Mutations in an antibody Fv directed at a YcgL domain

The starting design was an antibody Fv modelled against a largely helical face of a YcgL domain-containing protein from Actinomycetes. All structures were predicted, and every outcome came from comparing computed interfaces rather than from measurement.

Target: MSADYEVEYPASLDGYELETEAKGYLVDLVVRSGPRRWNLTVYDPTRLSQEVADELRISGYFALPNLLVVPEVTRDAIATALNALAATDFADLD

Starting design: VH: QVQLVQSGAEVKKPGASVKVSCKAFGYTLTDSSIHWVRQAPGQGLEWVGWIRINTGRTNYAQKFQGRVTMTRDTSISTAYMELSRLRSDDTAVYYCARDRVRDDALIIWGQGTMVTVSS VL: DIQMTQSPSSVSASVGDRVTIACRASESVDSYLNWYQQRPGKAPQLLIYAASTLQSGVPSRFSGSGSGTDFTLTINSLQPEDFATYYCQQSGRVPATFGGGTKLEIK

A model of the two together, with the target as the first chain:
């Protein structure tokens, strides 16, 4: 039913979970399912809004592969989202 | 354009407090974080702390714990830094700055506020 | 706290020269390293973020390199407006510490 997967949190997260939640983003989250591998960028909604506004003003566009938006950038919220993605065999990624 | 405008220069005596304001124009303050950085005359830059505007969460450099408070009033698009129990070595220009996402680089800086602490 | 050591503390150079400024972190900051230029009496301005990415509007004579603990800012073909103090800053961990600065003086 759901795909099996493994998550590699960036080493910078260990011991800094509260700081990461406060920052509202996490880069280089790696997900593996069998031979497939994805590098995700995780945002909470307001940090995504900031980046979209800034990138549109600076560059005229915003494009990012494997975007993941969660209510709060925490291990629990990320795990919940990844479980939901696994239920569709990660069809929404890359 | 996107800018941060700070309150004017302050002269204080030792033991007093100062509250510096930082008003945002041209972007949604609530979506961002504001950092505070100071620079004593002739010296380098020193990170003081930051505030995530939407949540009010803060982190302060250890040196300032217990003396600094960072707040915001989103209704007027303004962030604040208050430093208490001032001493002469707190004399510095205090900057507010807004970060960019994913690397926290400080892309937009206020003009700075000179705070002079003298007896 | 991550200590950031900049060298040299000052440098004098002529217009057209190539200048290199080094920054070392006391522990790895991956690519979370930013460079700022500060002209006398002015606020700092971002030059480079994520170790090597030029901020919009920064001339291509500026470049950044490095990762982990050792980083370099290079200015090719120095111009008169490049007279300023340059700071590195790590932004990977709180507190987001700055280097001590490098004052560039034009001969």
């Amino acid at each position: 039913m759901s795909a099996d997967y493994e998550v590699e949190y960036p080493a910078s997260l260990d011991g800094y979970e509260l700081e990461t939640e406060a920052k509202g983003y996490l880069v280089d989250l790696v997900v593996r399912s069998g031979p497939r591998r994805w590098n995700l960028t995780v945002y909470d909604p307001t940090r995504l809004s900031q980046e979209v506004a800034d990138e549109l003003r600076i560059s005229g566009y915003f494009a990012l592969p494997n975007l993941l938006v969660v209510p709060e950038v925490t291990r629990d919220a990320i795990a919940t989202a990844l479980n939901a993605l696994a239920a569709t065999d990660f069809a929404d990624l890359d | 354009q996107v800018q941060l405008v700070q309150s004017g220069a302050e002269v204080k005596k030792p033991g007093a407090s100062v509250k510096v304001s930082c008003k945002a124009f041209g972007y949604t303050l609530t979506d961002s974080s504001i950092h505070w950085v100071r620079q004593a005359p002739g010296q380098g830059l020193e990170w003081v702390g930051w505030i995530r505007i939407n949540t009010g969460r803060t982190n302060y450099a250890q040196k300032f714990q217990g003396r600094v408070t960072m707040t915001r009033d989103t209704s007027i698009s303004t962030a604040y830094m208050e430093l208490s129990r001032l001493r002469s070595d707190d004399t510095a220009v205090y900057y507010c700055a807004r970060d960019r996402v994913r690397d926290d680089a400080l892309i937009i800086w206020g003009q700075g506020t000179m705070v002079t602490v003298s007896s | 706290d991550i200590q950031m050591t900049q060298s040299p503390s000052s440098v004098s150079a002529s217009v057209g020269d190539r200048v290199t400024i080094a920054c070392r972190a006391s522990e790895s900051v991956d690519s979370y390293l930013n460079w700022y230029q500060q002209r006398p009496g002015k606020a700092p301005q971002l030059l480079i973020y994520a170790a090597s990415t030029l901020q919009s509007g920064v001339p291509s004579r500026f470049s950044g390199s490095g990762s982990g603990t050792d980083f370099t800012l290079t200015i090719n073909s120095l111009q008169p407006e490049d007279f300023a103090t340059y700071y590195c800053q790590q932004s990977g961990r709180v507190p987001a510490t700055f280097g001590g600065g490098t004052k560039l003086e034009i001969k």

Numbering is sequential along each chain. Binder residues are marked heavy or light, and unmarked residues belong to the target. Heavy CDR-H3 lay across Y25, Y43 and the helix spanning R47 to E55, forming salt bridges with both acidic and basic residues. Heavy CDR-H2 covered A22 and K23, and light CDR-L3 reached Y16 and E19. Each candidate was made from, and compared with, the best design so far, termed the reference.

Set against the starting design, heavy D99→S was predicted to bind far more weakly. This CDR-H3 aspartate had formed a salt bridge with R47 and a backbone hydrogen bond to Q50. The candidate could not be placed reliably, suggesting that the charge pair anchored the loop.

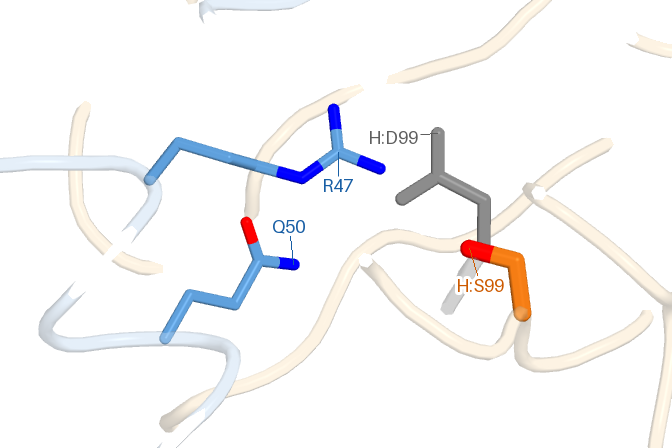
Heavy D99→S near R47 and Q50, with the old side chain gray, the new one orange and target residues blue. Throughout, dashed lines are the polar contacts of just the one model drawn; the text counts only contacts that most of the models share.

According to the model, light G92→F likely enhanced binding, and it was carried forward. The CDR-L3 glycine had only grazed E19 and K23, whereas phenylalanine rested against S12, and light R93 gained a hydrogen bond to the A11 backbone. A side chain here probably extended the interface.

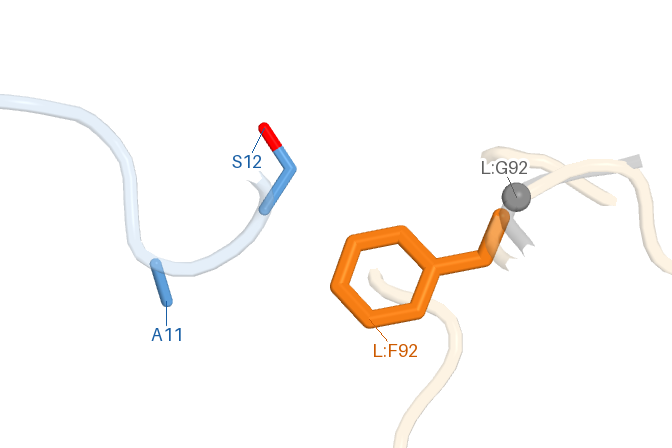
Light G92→F beside A11 and S12.

The modelled interface after heavy S33→I was about as stable as before, so the reference stood. In CDR-H1, serine had scarcely reached R47 and Q50. Isoleucine lay against K23 and R47, but the added packing brought no evident benefit.

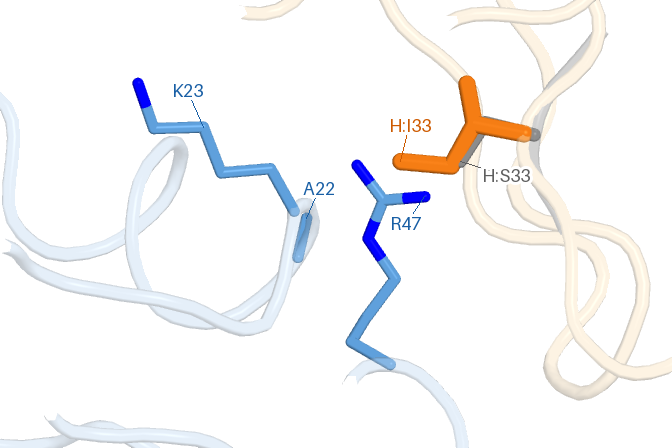
Heavy S33→I with A22, K23 and R47.

When heavy W50→I was introduced, predicted binding declined sharply. The CDR-H2 tryptophan had covered A22 and K23, and no dependable pose emerged without it. Isoleucine probably could not replace the broad surface of the indole ring.

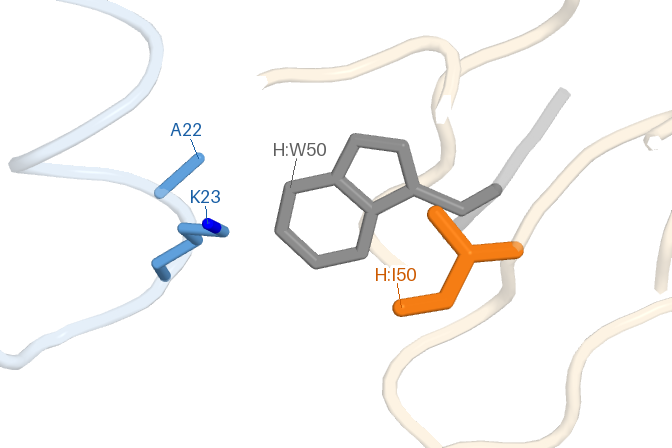
Heavy W50→I beside A22 and K23.

The candidate combining heavy V101→Y and heavy R102→L was far inferior in computed binding. Valine had nestled among Y25, Y43, R47, Q50 and E51, while arginine had hydrogen-bonded to Y43 and paired with E51. The new pose was uncertain, and crowding, lost charge or both could have been responsible.

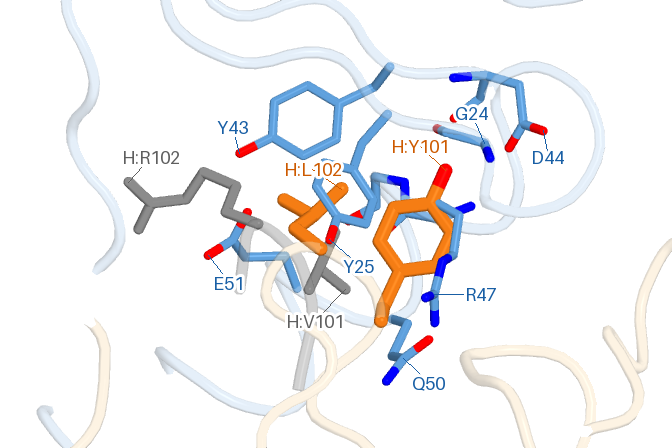
Heavy V101→Y and R102→L laid onto the earlier pose, near Y25, Y43, R47, Q50 and E51.

The model indicated that heavy R100→Y greatly diminished binding. The CDR-H3 arginine had formed a salt bridge with E55, whereas tyrosine found no consistent partner and the Fv sat differently. That bridge may have helped orient the binder.

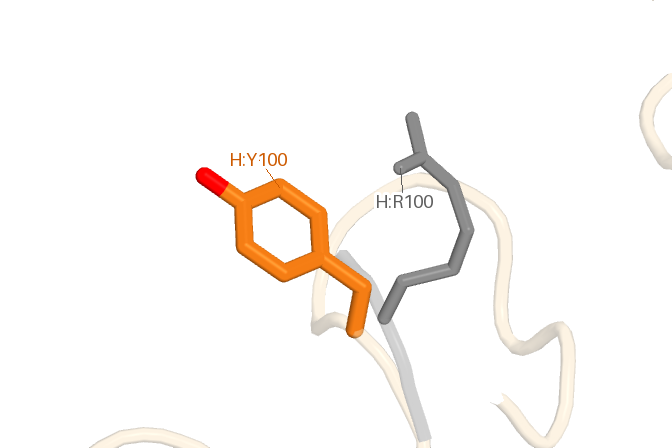
Heavy R100→Y, with the old binder laid onto the new pose.

After heavy R98→Y and heavy R102→L, the interface was predicted to be much less stable. These arginines had paired with target D54 and E51, respectively, and their replacement left no trustworthy pose. Removing positive charge opposite an acidic helix face was a plausible cause, although neither mutation was isolated.

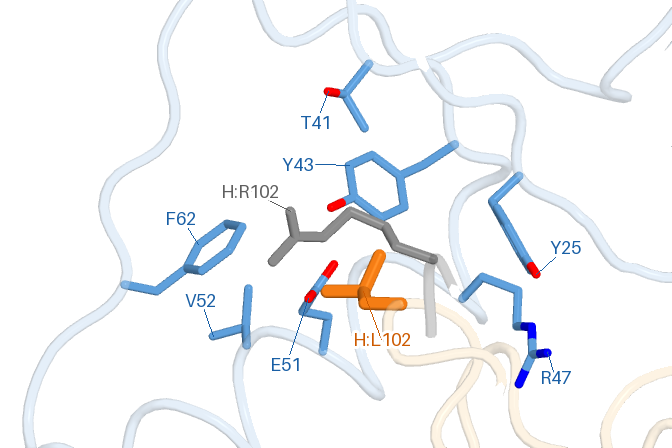
Heavy R102→L laid onto the earlier pose, near Y25, T41, Y43 and E51.

With heavy D104→L and light R93→Q in the reference, expected binding fell steeply. The aspartate had formed salt bridges with K23 and R47 and a hydrogen bond to Y25, and the arginine had bonded to the backbone of A11 and S12. Leucine cannot make such polar contacts, but the pose was unresolved and either mutation could have contributed.

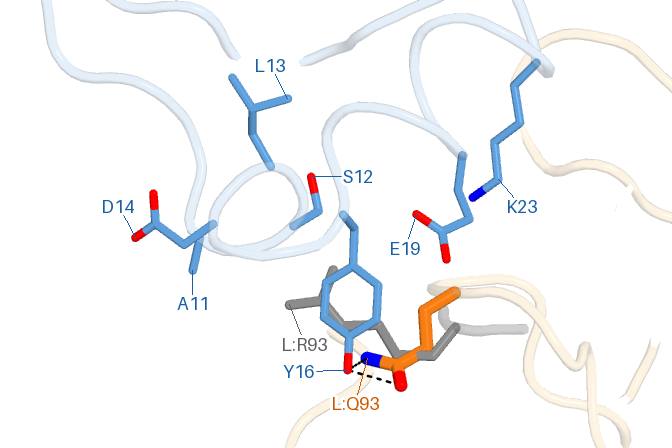
Light R93→Q near A11, S12, D14 and Y16.

Compared with the reference, light S91→G was predicted to bind far less well. Both residues merely brushed K23, so direct contacts did not explain the result. Elsewhere, heavy-chain packing against T41 and Y25 was reduced and light R93 lost its bond to A11, despite new hydrogen bonds to R47 and Q50.

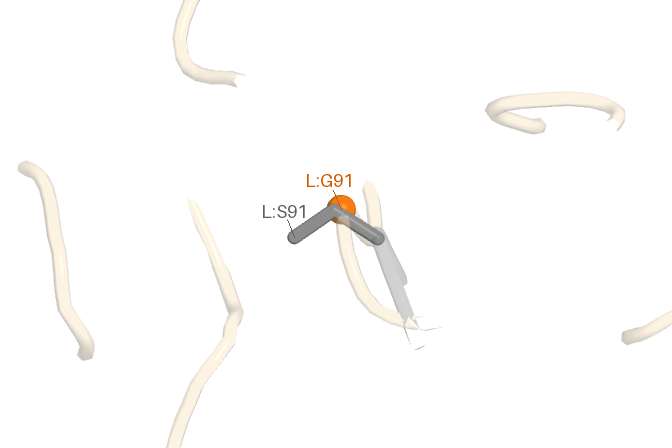
Light S91→G in close-up.

In the model, heavy R102→S with light F92→L weakened binding greatly. Serine hardly reached Y25, Y43 and E51, giving up the arginine's packing, hydrogen bond and salt bridge. Leucine left S12 and bonded to K23 through its backbone. Truncating the arginine seemed the likelier cause, but was not tested alone.

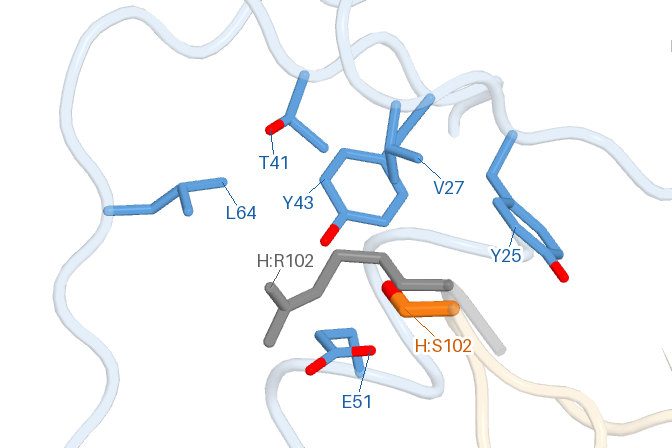
Heavy R102→S among Y25, V27, T41, Y43 and E51.

The computed interface after heavy N54→D was more stable, and this candidate became the reference. Both CDR-H2 residues touched and hydrogen-bonded to T46. Heavy S33 gained a hydrogen bond to R47, while heavy R52 lost its bond to T46 and its close approach to R47. The added negative charge may have suited this arginine-rich neighbourhood.

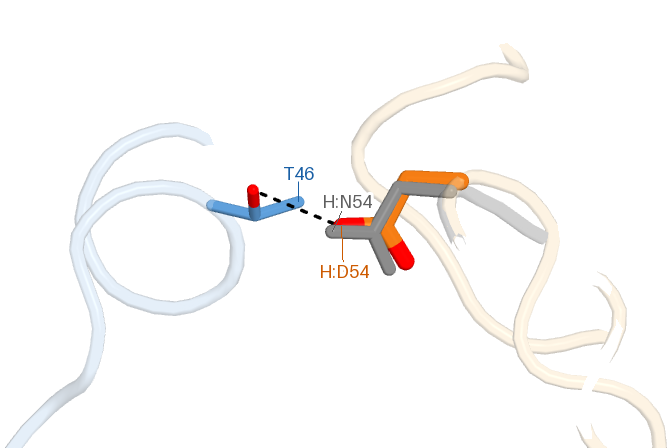
Heavy N54→D beside T46.

When heavy S33→I and heavy D103→Y were introduced together, predicted binding improved, and both were kept. Isoleucine exchanged the hydrogen bond to R47 for packing against K23 and R47. Where aspartate had skimmed Y25, tyrosine made a backbone hydrogen bond to it and leaned on V27, and heavy R100 gained a salt bridge with E51. The earlier neutral result for isoleucine pointed toward the tyrosine or the combination, although the reference had since changed.

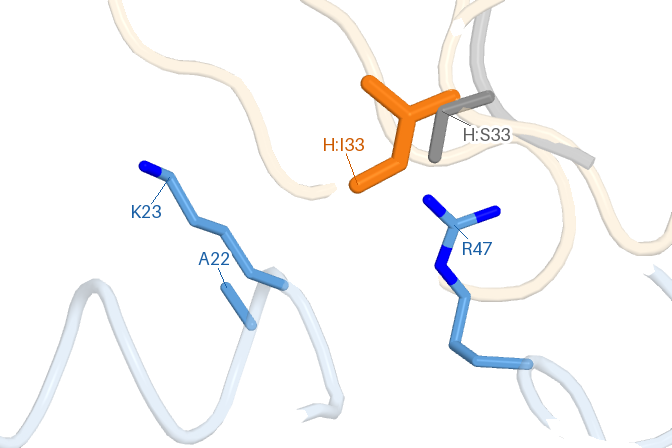
Heavy S33→I near A22, K23 and R47.

The heavy R98→S candidate was indistinguishable from the reference in predicted binding and was not retained. Serine hydrogen-bonded to Q50, where arginine had packed, and gave up the salt bridge with target D54. Relief from the like charge of target R57 may have offset that loss.

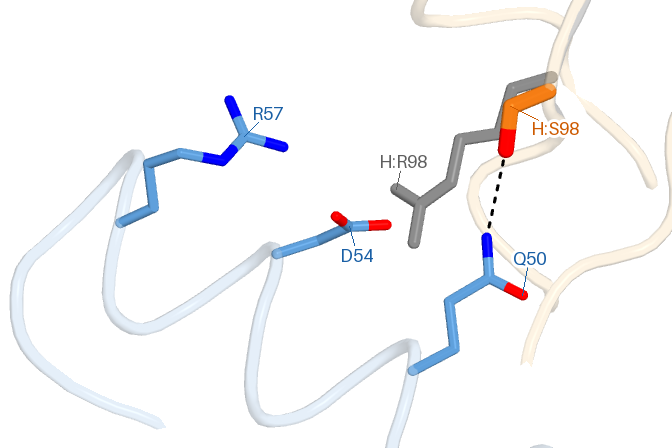
Heavy R98→S with target Q50, D54 and R57.

By the model's account, light S91→G with light F92→L likely had little effect on binding, and neither was adopted. Both new residues made backbone hydrogen bonds to K23, and leucine kept the phenylalanine's contact with S12 but not A11. These bonds, or the changed heavy chain, might explain why the glycine was now tolerated.

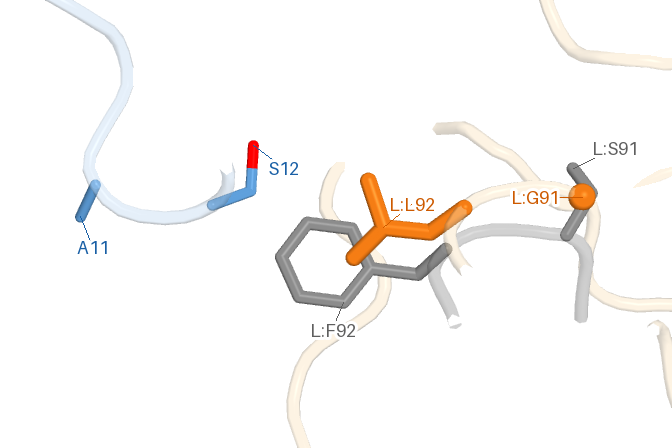
Light S91→G and F92→L near A11 and S12.

The predicted interface after heavy Y103→F was about as stable as before, and tyrosine was retained. Phenylalanine preserved the backbone bond to Y25 and the contact with V27, implying that the hydroxyl mattered little.

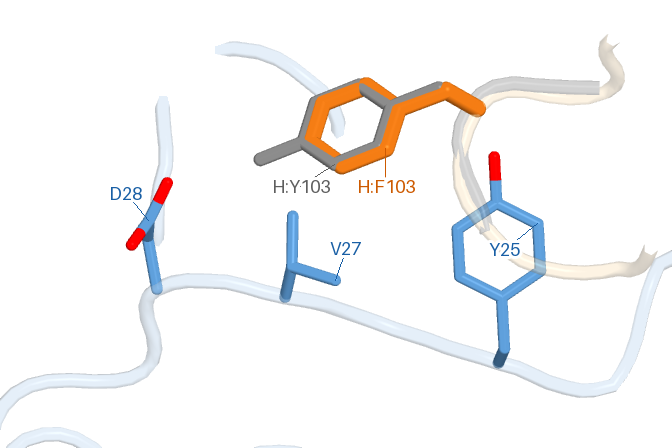
Heavy Y103→F beside Y25, V27 and D28.

On introducing heavy V101→W and light F92→L, computed binding dropped substantially. Tryptophan lost the valine's contacts with Y25 and Y43 and lay along Q50, E51 and target D54. Leucine touched S12 and bonded to K23, as it had in the tolerated light-chain pair, so the tryptophan's bulk was the more probable cause.

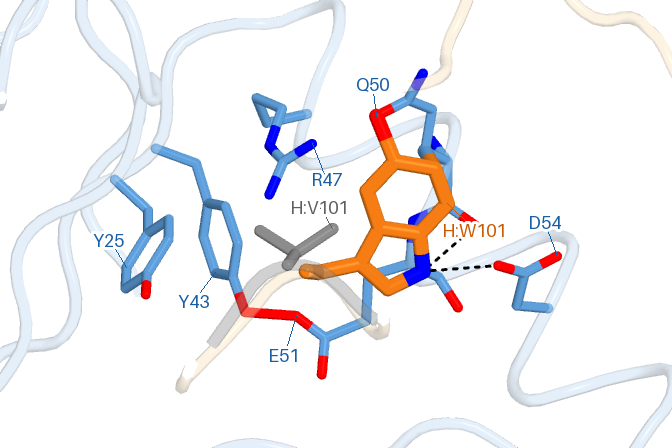
Heavy V101→W among target Y25, Y43, R47, Q50, E51 and D54.

Set against the reference, heavy R98→H with heavy R100→L was inferior in predicted binding. Histidine replaced the salt bridge to target D54 with hydrogen bonds to it and Q50, while leucine forfeited the bridges to E51 and E55. Because heavy position 98 had tolerated serine, the loss of heavy R100 probably mattered more.

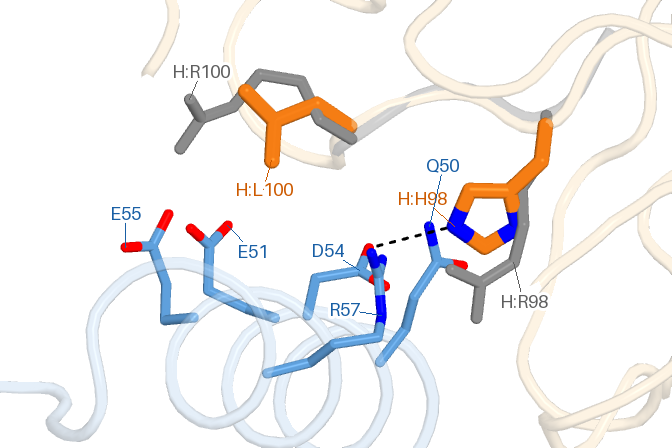
Heavy R98→H and R100→L near target Q50, E51, D54, E55 and R57.

The best design carried light G92→F with heavy S33→I, N54→D and D103→Y. Its interface was modelled with confidence, and it was predicted to bind far better than the starting design.

Final design: VH: QVQLVQSGAEVKKPGASVKVSCKAFGYTLTDSIIHWVRQAPGQGLEWVGWIRIDTGRTNYAQKFQGRVTMTRDTSISTAYMELSRLRSDDTAVYYCARDRVRYDALIIWGQGTMVTVSS VL: DIQMTQSPSSVSASVGDRVTIACRASESVDSYLNWYQQRPGKAPQLLIYAASTLQSGVPSRFSGSGSGTDFTLTINSLQPEDFATYYCQQSFRVPATFGGGTKLEIK

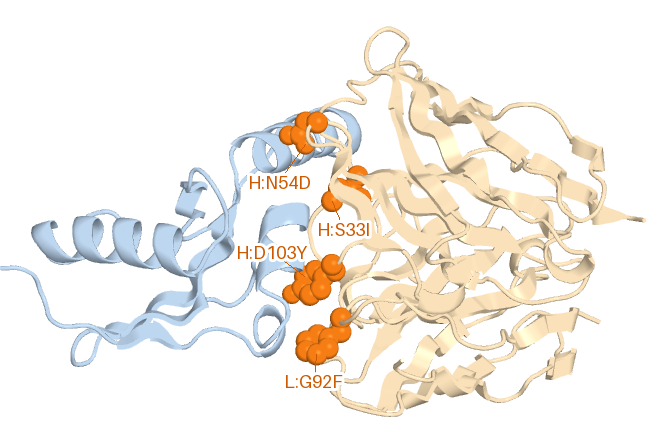
The final complex, with the target pale blue, the binder pale orange and side chains that differ from the start as orange spheres.

Overall, the predictions favored a heavy CDR-H3 that matched the target's mixed charges, with aspartates at heavy 99 and 104 facing R47 and K23, and arginines at heavy 100 and 102 facing E51 and E55. They also favored a compact valine at heavy 101 against Y25 and Y43, although heavy 101, 102 and 104 were changed only in paired mutations. Around this core, they preferred tryptophan at heavy 50 over A22 and K23, aspartate at heavy 54, an aromatic ring at heavy 103 together with isoleucine at heavy 33, and a sizeable hydrophobic residue at light 92 near S12. Heavy 98 did not need its charge. The predictions argued against neutralizing the core salt bridges, enlarging heavy 101, shrinking heavy 50 or introducing glycine alone at light 91.